# Fitting a nanobody to an acidic patch on RelE

An aspartate in a loop of RelE, the toxin of a bacterial addiction module, offers a binder both a charged side chain and a backbone to hydrogen bond with. More aspartates follow in a nearby helix, making the site distinctly acidic.

The RelE target: MGRIQVVMYREEDGSVPFLDWFDDLPEKAQDKCRVRLERLAALGHELRRPEADYLRDNIYELRVRLRNANYRMLYFFHGRAMAVLSHGVVKEHRVPPNEIDRAADRKRQFDRDPTRHTFAED

The starting nanobody: EVQLVESGGGVVQPGGSLRLSCVASRIISRRGSRAWYRQTPGNQRDWLATIHFSGYTHYADSVKGRFTVSRDNAKNTVYLQMNSLRPEDTALYYCRDSKNDYWGQGTLVTVSS

Here is the predicted structure of the unmutated complex.
Amino acid sequence: MGRIQVVMYREEDGSVPFLDWFDDLPEKAQDKCRVRLERLAALGHELRRPEADYLRDNIYELRVRLRNANYRMLYFFHGRAMAVLSHGVVKEHRVPPNEIDRAADRKRQFDRDPTRHTFAED
Amino acid sequence: EVQLVESGGGVVQPGGSLRLSCVASRIISRRGSRAWYRQTPGNQRDWLATIHFSGYTHYADSVKGRFTVSRDNAKNTVYLQMNSLRPEDTALYYCRDSKNDYWGQGTLVTVSS
Repeated sequence: MGRIQVVMYREEDGSVPFLDWFDDLPEKAQDKCRVRLERLAALGHELRRPEADYLRDNIYELRVRLRNANYRMLYFFHGRAMAVLSHGVVKEHRVPPNEIDRAADRKRQFDRDPTRHTFAED
Repeated sequence: EVQLVESGGGVVQPGGSLRLSCVASRIISRRGSRAWYRQTPGNQRDWLATIHFSGYTHYADSVKGRFTVSRDNAKNTVYLQMNSLRPEDTALYYCRDSKNDYWGQGTLVTVSS
């Protein structure tokens, strides 16, 4: 299986919720998230537990743990070749249902106009 | 307590320039995106520009080429440089922290002869 492109969801006002979350993380957590993101890019739909899991409504999570904190990066696929990062959360138990709903809404908006809602660092 | 403070508004002639500032308190994340909006009476706030912590910027079509957003991360401050001002730019200008959805109180810009 070839590599997939990993991009970030961009709001219409230019904000990027994933970056706003990621930039506030401690450096060690950022490093672990980057490793997990490279794994997603390399494996795509084949990435499995314990690194990733399906939530619902075509929303997936990447899992990162550092000490007592559990980080989740919520994402969805667009076609066969792209994964789109919606946002991140820090949680103790499960991803709150409203966070999954936010990611699902972003998937609907992305699917309507991918160009308007794509942010890729380059 | 106010967490975002805009300044730099005032009265300017058409064709003039102003630079707005937005200072964020140390309580607000320094690494969040900041955006500028404006509002005229009886209307919704209009998005103008967004700047990310890394320096990437996005502009509404209505202000591209005339307005420039920038930030000084050491001072936790964002700026809006407004050039070639027109009477329709008259509005109350707001700064927003997109991550936490905080808004400032606004600074008034009046463009009139």

Numbering is sequential along each chain, with no antibody scheme. All structures and outcomes here are computed predictions, untested at the bench.

That loop aspartate, RelE's Asp13, forms a salt bridge with the nanobody's Arg96 and hydrogen bonds with its Tyr37, Trp47 and Thr50. On the target helix, Asp20, Asp23 and Asp24 meet the first binding loop, CDR1, and Lys99 of CDR3. Each mutant is made from, and compared with, the best design so far: the incumbent.

## 1. S33D

S33D is predicted to bind far worse. Ser33 in CDR1 hydrogen bonds to RelE's Asp20 through both backbone and side chain. The mutant cannot be placed reliably, plausibly because two negative charges would face each other.

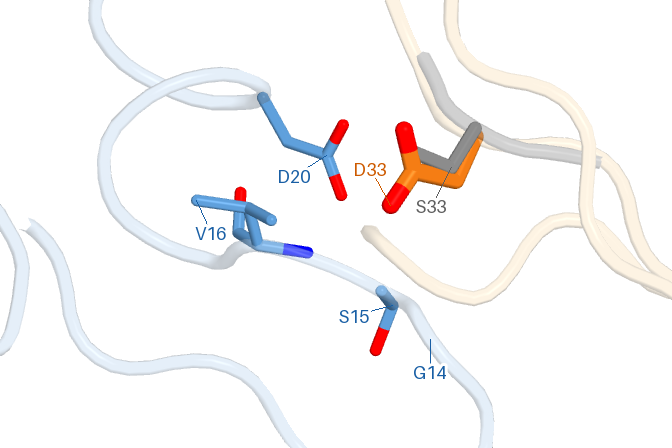
S33D overlaid on the incumbent's pose, with the old side chain gray, the new one orange, and RelE residues including Asp20 blue. Dashes in these pictures mark polar contacts in a single prediction; the discussion ignores those that don't recur across predictions.

## 2. F53L

The calculation strongly disfavors F53L. Phe53 in CDR2 only grazes RelE's Asp23, yet leucine leaves the binding geometry uncertain. So light a contact does not explain the loss.

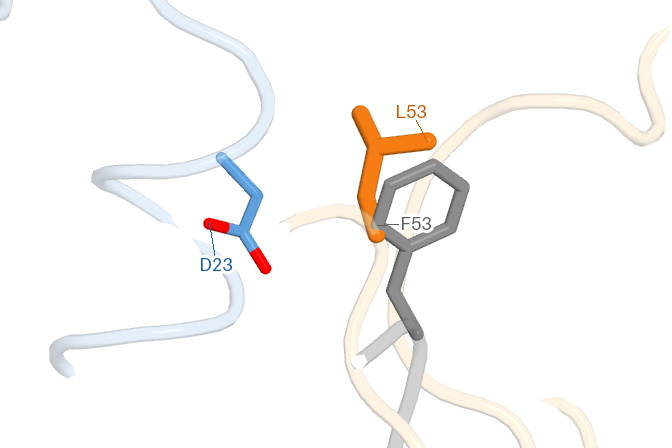
F53L beside RelE's Asp23.

## 3. T50K and K99L

With T50K and K99L, the modelled interaction gets weaker. Thr50 in CDR2 hydrogen bonds to the backbone of RelE's Asp13, while Lys99 makes a salt bridge to its Asp24 that leucine cannot form. No dependable structure emerges, and either substitution could be responsible.

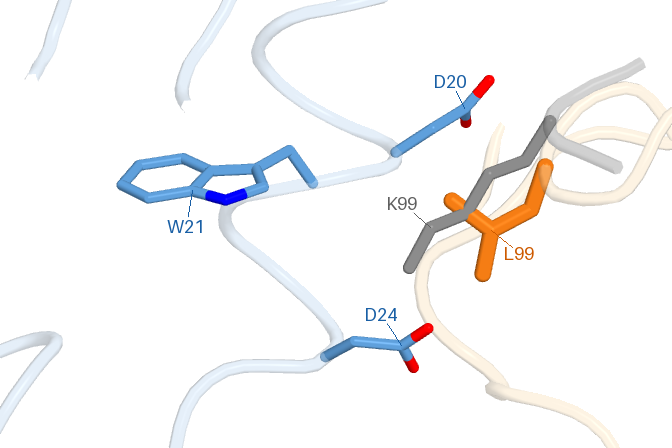
K99L overlaid on the incumbent's pose, near RelE's Asp20, Trp21 and Asp24.

## 4. G32L

G32L is predicted to bind worse. Gly32 in CDR1 brushes RelE's Asp20, and the mutant's placement is uncertain. Leucine may crowd the loop or restrict a backbone shape that glycine allows.

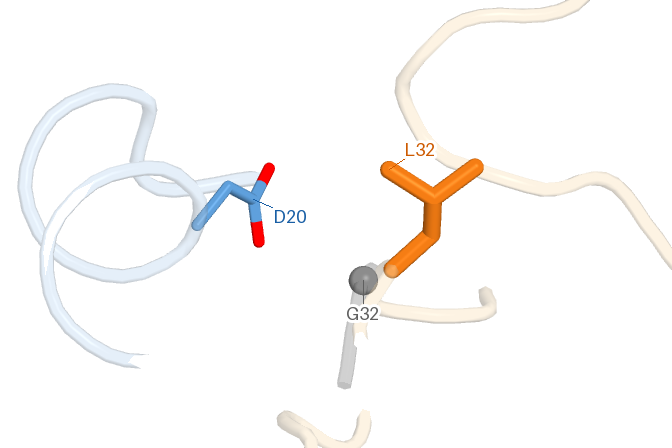
G32L next to RelE's Asp20.

## 5. H52L

The calculation strongly favors H52L, and this mutant becomes the incumbent. His52 in CDR2 hydrogen bonds to the backbone of RelE's Gly14 and touches its Ser15 and Val16. Leucine gives up that bond and rests against the target's Val16 and Phe119, while neighbouring Phe53 settles against RelE's Asp23. A nonpolar side chain seems to suit this hydrophobic spot within an acidic site.

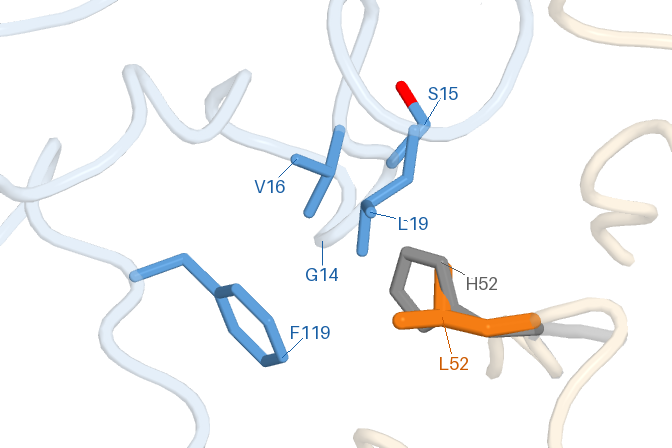
H52L among RelE's Gly14, Ser15, Val16, Leu19 and Phe119.

## 6. S98Y

S98Y weakens the modelled interaction. Ser98 in CDR3 hardly reaches the target, whereas tyrosine hydrogen bonds to RelE's Asp13 and touches its Ser15. Meanwhile, the nanobody's Lys99 shifts its packing from the target's Asp20 to Asp24. The ring may cost more in rearrangement than its new contacts repay.

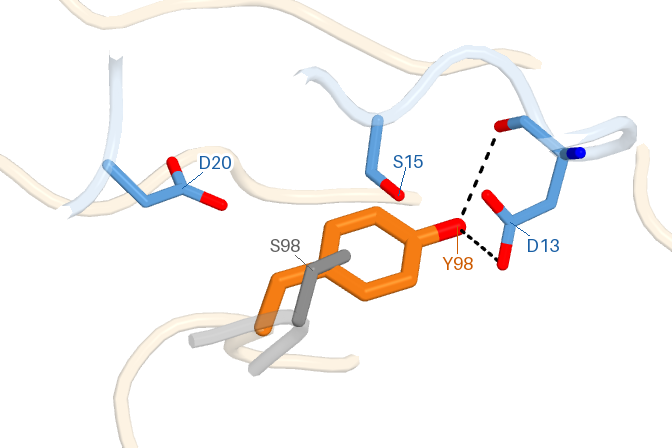
S98Y with RelE's Asp13, Ser15 and Asp20.

## 7. S33D and Y56R

The mutant carrying S33D and Y56R is predicted to bind far worse. It replaces both the serine bonded to RelE's Asp20 and the CDR2 tyrosine lying against RelE's Phe119, and yields no reliable complex. S33D alone is strongly disfavored in the starting design, so this says little about Y56R.

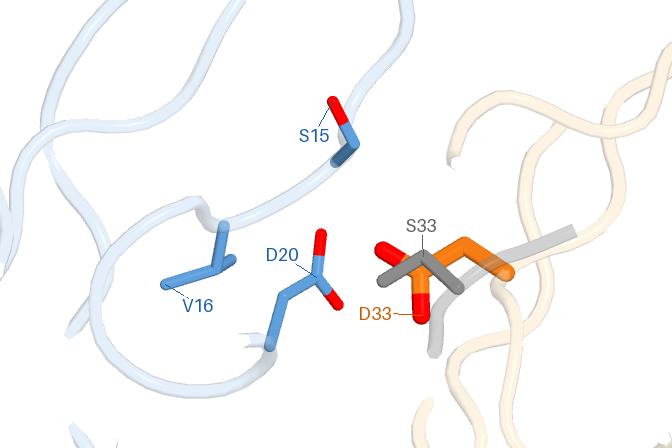
S33D facing RelE's Ser15, Val16 and Asp20.

## 8. T50V

With T50V, the modelled interaction gets much weaker. Valine keeps threonine's contacts with RelE's Gly14 and Ser15 but loses the hydrogen bond to the Asp13 backbone. The two side chains have nearly the same shape, which points to the hydroxyl as the important feature. Covering a polar backbone group without giving it a partner is generally costly.

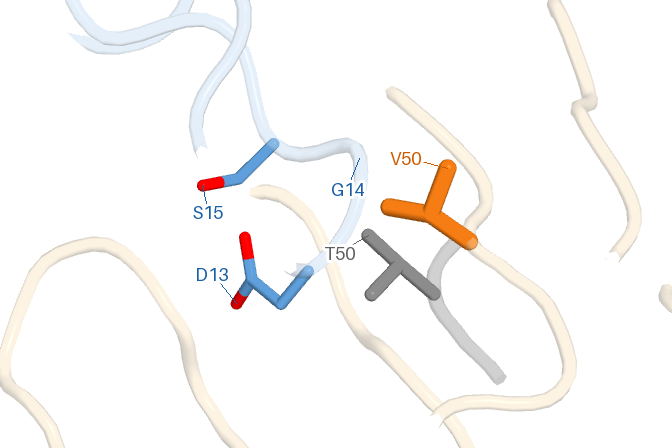
T50V against RelE's Asp13, Gly14 and Ser15.

## 9. S54R

S54R is predicted to bind better and joins H52L in the incumbent. Ser54 in CDR2 scarcely meets RelE's Glu121. Arginine forms salt bridges to the target's Asp23 and Glu121 and lies against its Leu19, and the nanobody's His58 gains contact with RelE's Arg10. Length and positive charge probably work together here, linking acids that are far apart in sequence.

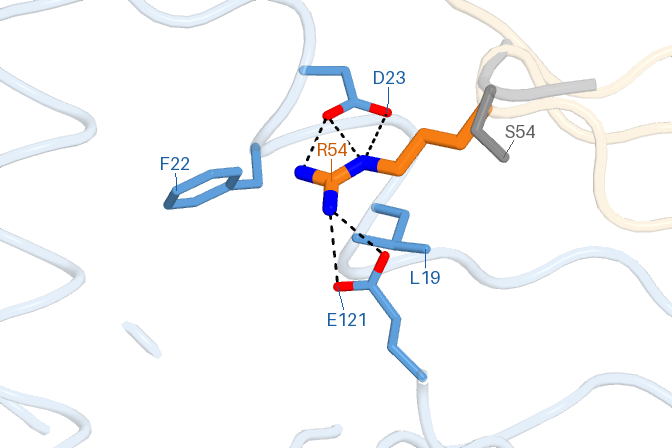
S54R with RelE's Leu19, Phe22, Asp23 and Glu121.

## 10. G32Q and T50Q

Together, G32Q and T50Q are strongly disfavored by the calculation. One adds bulk near RelE's Asp20, and the other removes the hydroxyl bonded to its Asp13 backbone. Without a trustworthy structure or the single mutants, their effects cannot be separated.

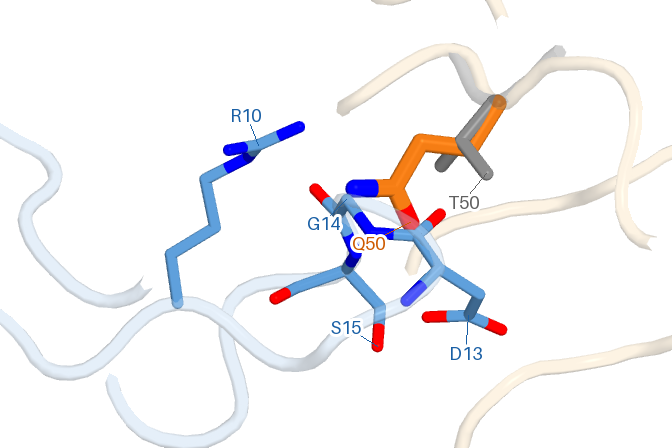
T50Q overlaid on the incumbent's pose, near RelE's Arg10, Asp13, Gly14 and Ser15.

## 11. S98T

S98T leaves predicted binding about the same, so the incumbent keeps Ser98. Threonine turns serine's glancing contacts into packing with RelE's Ser15 and a hydrogen bond to its Asp20, and the nanobody's Lys99 gains a bond to that aspartate's backbone. However, His58 in CDR2 loses touch with the target's Arg10 and Phe119. The gains and losses may cancel.

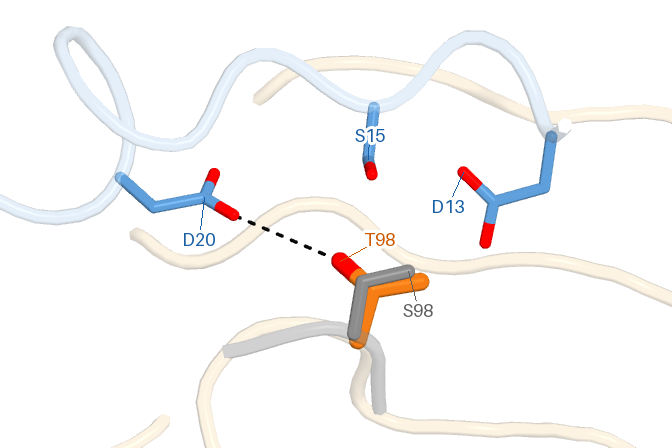
S98T beside RelE's Asp13, Ser15 and Asp20.

## 12. S98H and K99N

Combining S98H with K99N weakens the modelled interaction. Histidine leans on RelE's Ser15, while asparagine keeps lysine's contact with the target's Asp20 but loses the salt bridge to Asp24. The nanobody's His58 also parts from RelE's Phe119. The missing charge is a plausible cause, though neither substitution is tried alone.

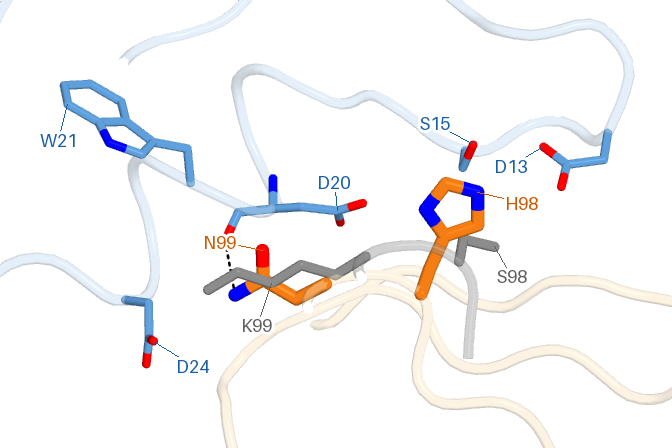
S98H and K99N with RelE's Asp13, Ser15, Asp20, Trp21 and Asp24.

## 13. R54L

R54L is predicted to bind far worse. Leucine cannot reproduce arginine's salt bridges with RelE's Asp23 and Glu121, and the mutant has no well-defined placement. A greasy side chain is probably a poor match for the space between two carboxylates.

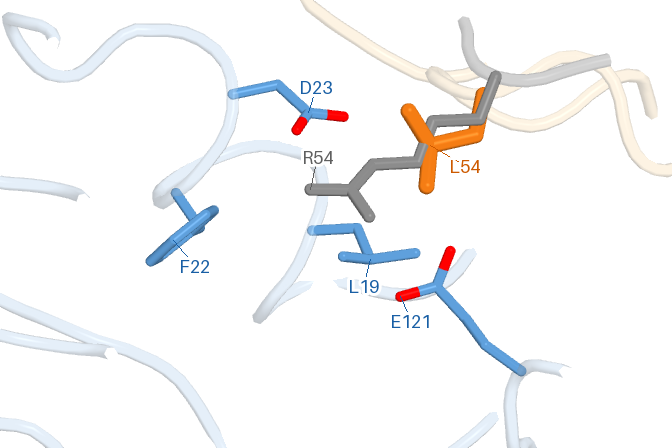
R54L overlaid on the incumbent's pose, near RelE's Leu19, Phe22, Asp23 and Glu121.

## 14. Y56H

The calculation disfavors Y56H. Tyr56 lies against RelE's Phe119 and Glu121, but histidine retains only the Phe119 contact, and the nanobody's Arg54 loses touch with the target's Leu19. The larger ring may both cover more surface and help position the arginine.

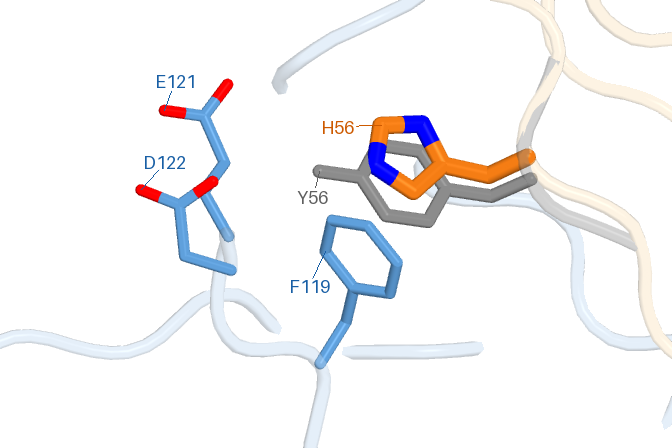
Y56H alongside RelE's Phe119, Glu121 and Asp122.

## 15. T50H and Y56L

With T50H and Y56L, the modelled interaction gets much weaker. The mutant lacks both the hydroxyl that bonds to RelE's Asp13 backbone and the ring that meets its Phe119 and Glu121. Its position on the target is unresolved, and both losses may contribute.

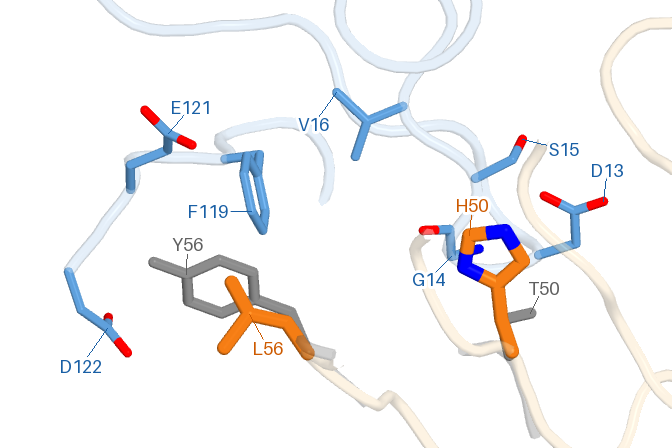
T50H and Y56L with RelE residues including Asp13, Gly14, Phe119 and Glu121.

## 16. T50S

T50S is predicted to bind worse. Serine preserves the hydrogen bond to RelE's Asp13 backbone and the contact with Gly14, but no longer reaches the target's Ser15. Set beside the larger penalty for valine, this suggests that threonine's hydroxyl matters most and that its methyl group adds useful packing.

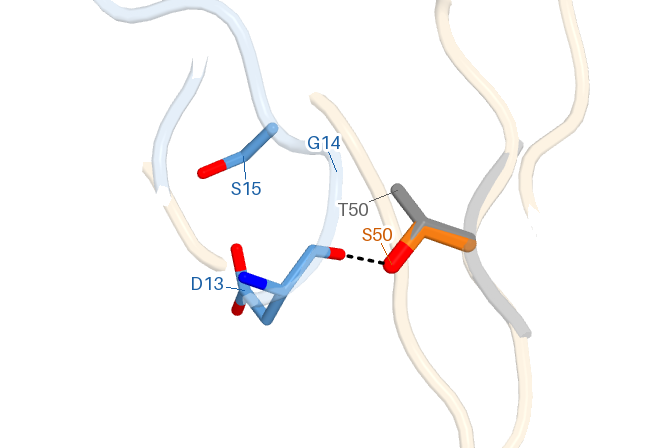
T50S next to RelE's Asp13, Gly14 and Ser15.

## 17. R54K and K99N

The pairing of R54K and K99N is disfavored by the calculation. Lys54 keeps the salt bridge to RelE's Asp23 but misses its Glu121 and Leu19, perhaps because lysine lacks arginine's broad charged tip. Asn99 again gives up the bridge to the target's Asp24, and the nanobody's His58 loses contact with RelE's Arg10. Either substitution could account for the result.

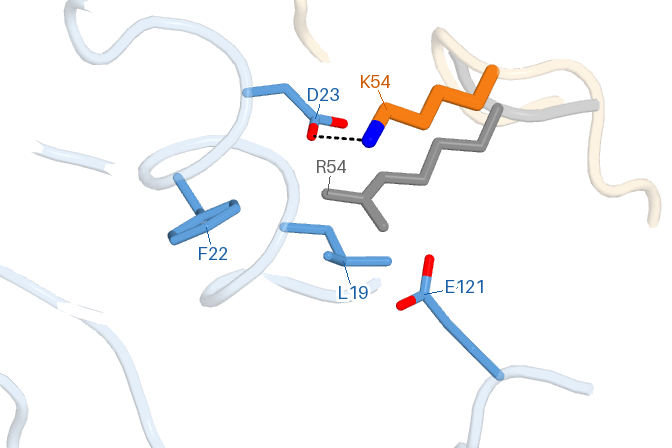
R54K among RelE's Leu19, Phe22, Asp23 and Glu121.

## 18. R31Y and H58S

With R31Y and H58S, the modelled interaction gets stronger, and both enter the incumbent. In CDR1, tyrosine lies against RelE's Asp23 and Asp24 as arginine does, though without the hydrogen bond to the Asp23 backbone. In CDR2, serine only skims the target, giving up histidine's packing with RelE's Arg10, Gly14 and Phe119 and its bond to the Gly14 backbone.

The gains appear elsewhere: the nanobody's Tyr56 now hydrogen bonds to RelE's Glu121, and its Lys99 to the backbone of RelE's Asp20. The interface may be settling into a better overall fit, but neither substitution can take the credit alone.

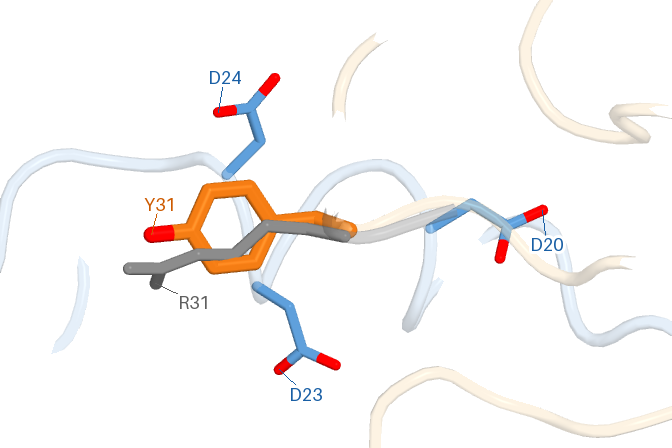
R31Y beside RelE's Asp20, Asp23 and Asp24.

## 19. Y31L

Y31L is predicted to bind far worse. Leucine still touches RelE's Asp23 and Asp24, although the nanobody's Thr50 loses contact with the target's Gly14. A flat ring may sit better along the helix, but the contacts do not explain a loss this large.

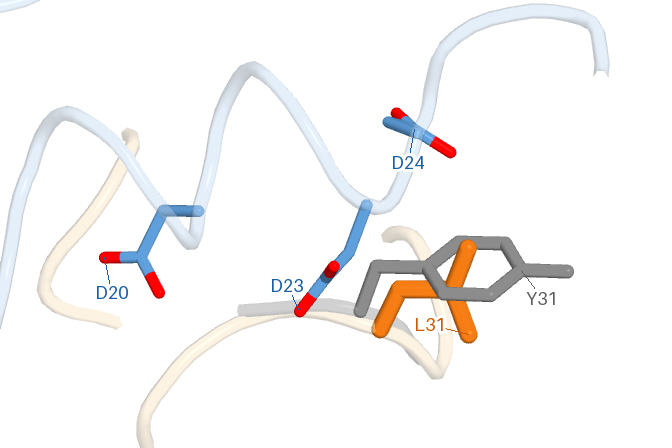
Y31L with RelE's Asp20, Asp23 and Asp24.

## The resulting design

The best design overall is mutant 18, which carries R31Y, H52L, S54R and H58S. It is predicted to bind far better than the starting nanobody, and its interface is modelled with confidence.

Its sequence: EVQLVESGGGVVQPGGSLRLSCVASRIISRYGSRAWYRQTPGNQRDWLATILFRGYTSYADSVKGRFTVSRDNAKNTVYLQMNSLRPEDTALYYCRDSKNDYWGQGTLVTVSS

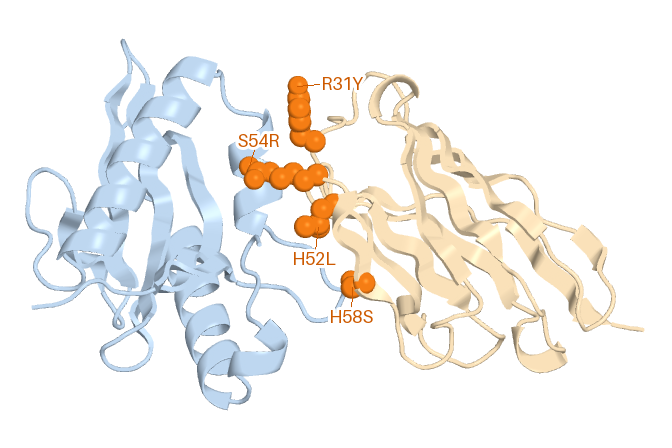
The final complex, with RelE pale blue, the nanobody pale orange, and the side chains that differ from the start as orange spheres.

## What RelE wants from a binder

Around RelE's Asp13, the predictions favor keeping a precise polar network, supplied by the nanobody's Tyr37, Trp47, Thr50 and Arg96. Position 50 does best with threonine, apparently for its combination of hydroxyl and methyl.

Along the acidic helix, the favored design offers hydrogen bond donors and positive charge. Its Ser33 meets RelE's Asp20, its Ser29 and Lys99 meet Asp24, and its Arg54 spans Asp23 and Glu121.

Charge is only part of the picture. The calculation prefers leucine to histidine at binder position 52, against RelE's Val16 and Phe119, and the best design has large aromatic rings at 31, 53 and 56. Small residues suffice at 32, 58 and 98.

The predictions argue against an acid at binder position 33, bulk at 32 or 98, and leucine at 31, 53 or 54. Mutants lacking Lys99 are also disfavored, though each carries a second substitution. Finally, an extra hydrogen bond does not guarantee stronger predicted binding, so judge each side chain by what happens across the whole interface.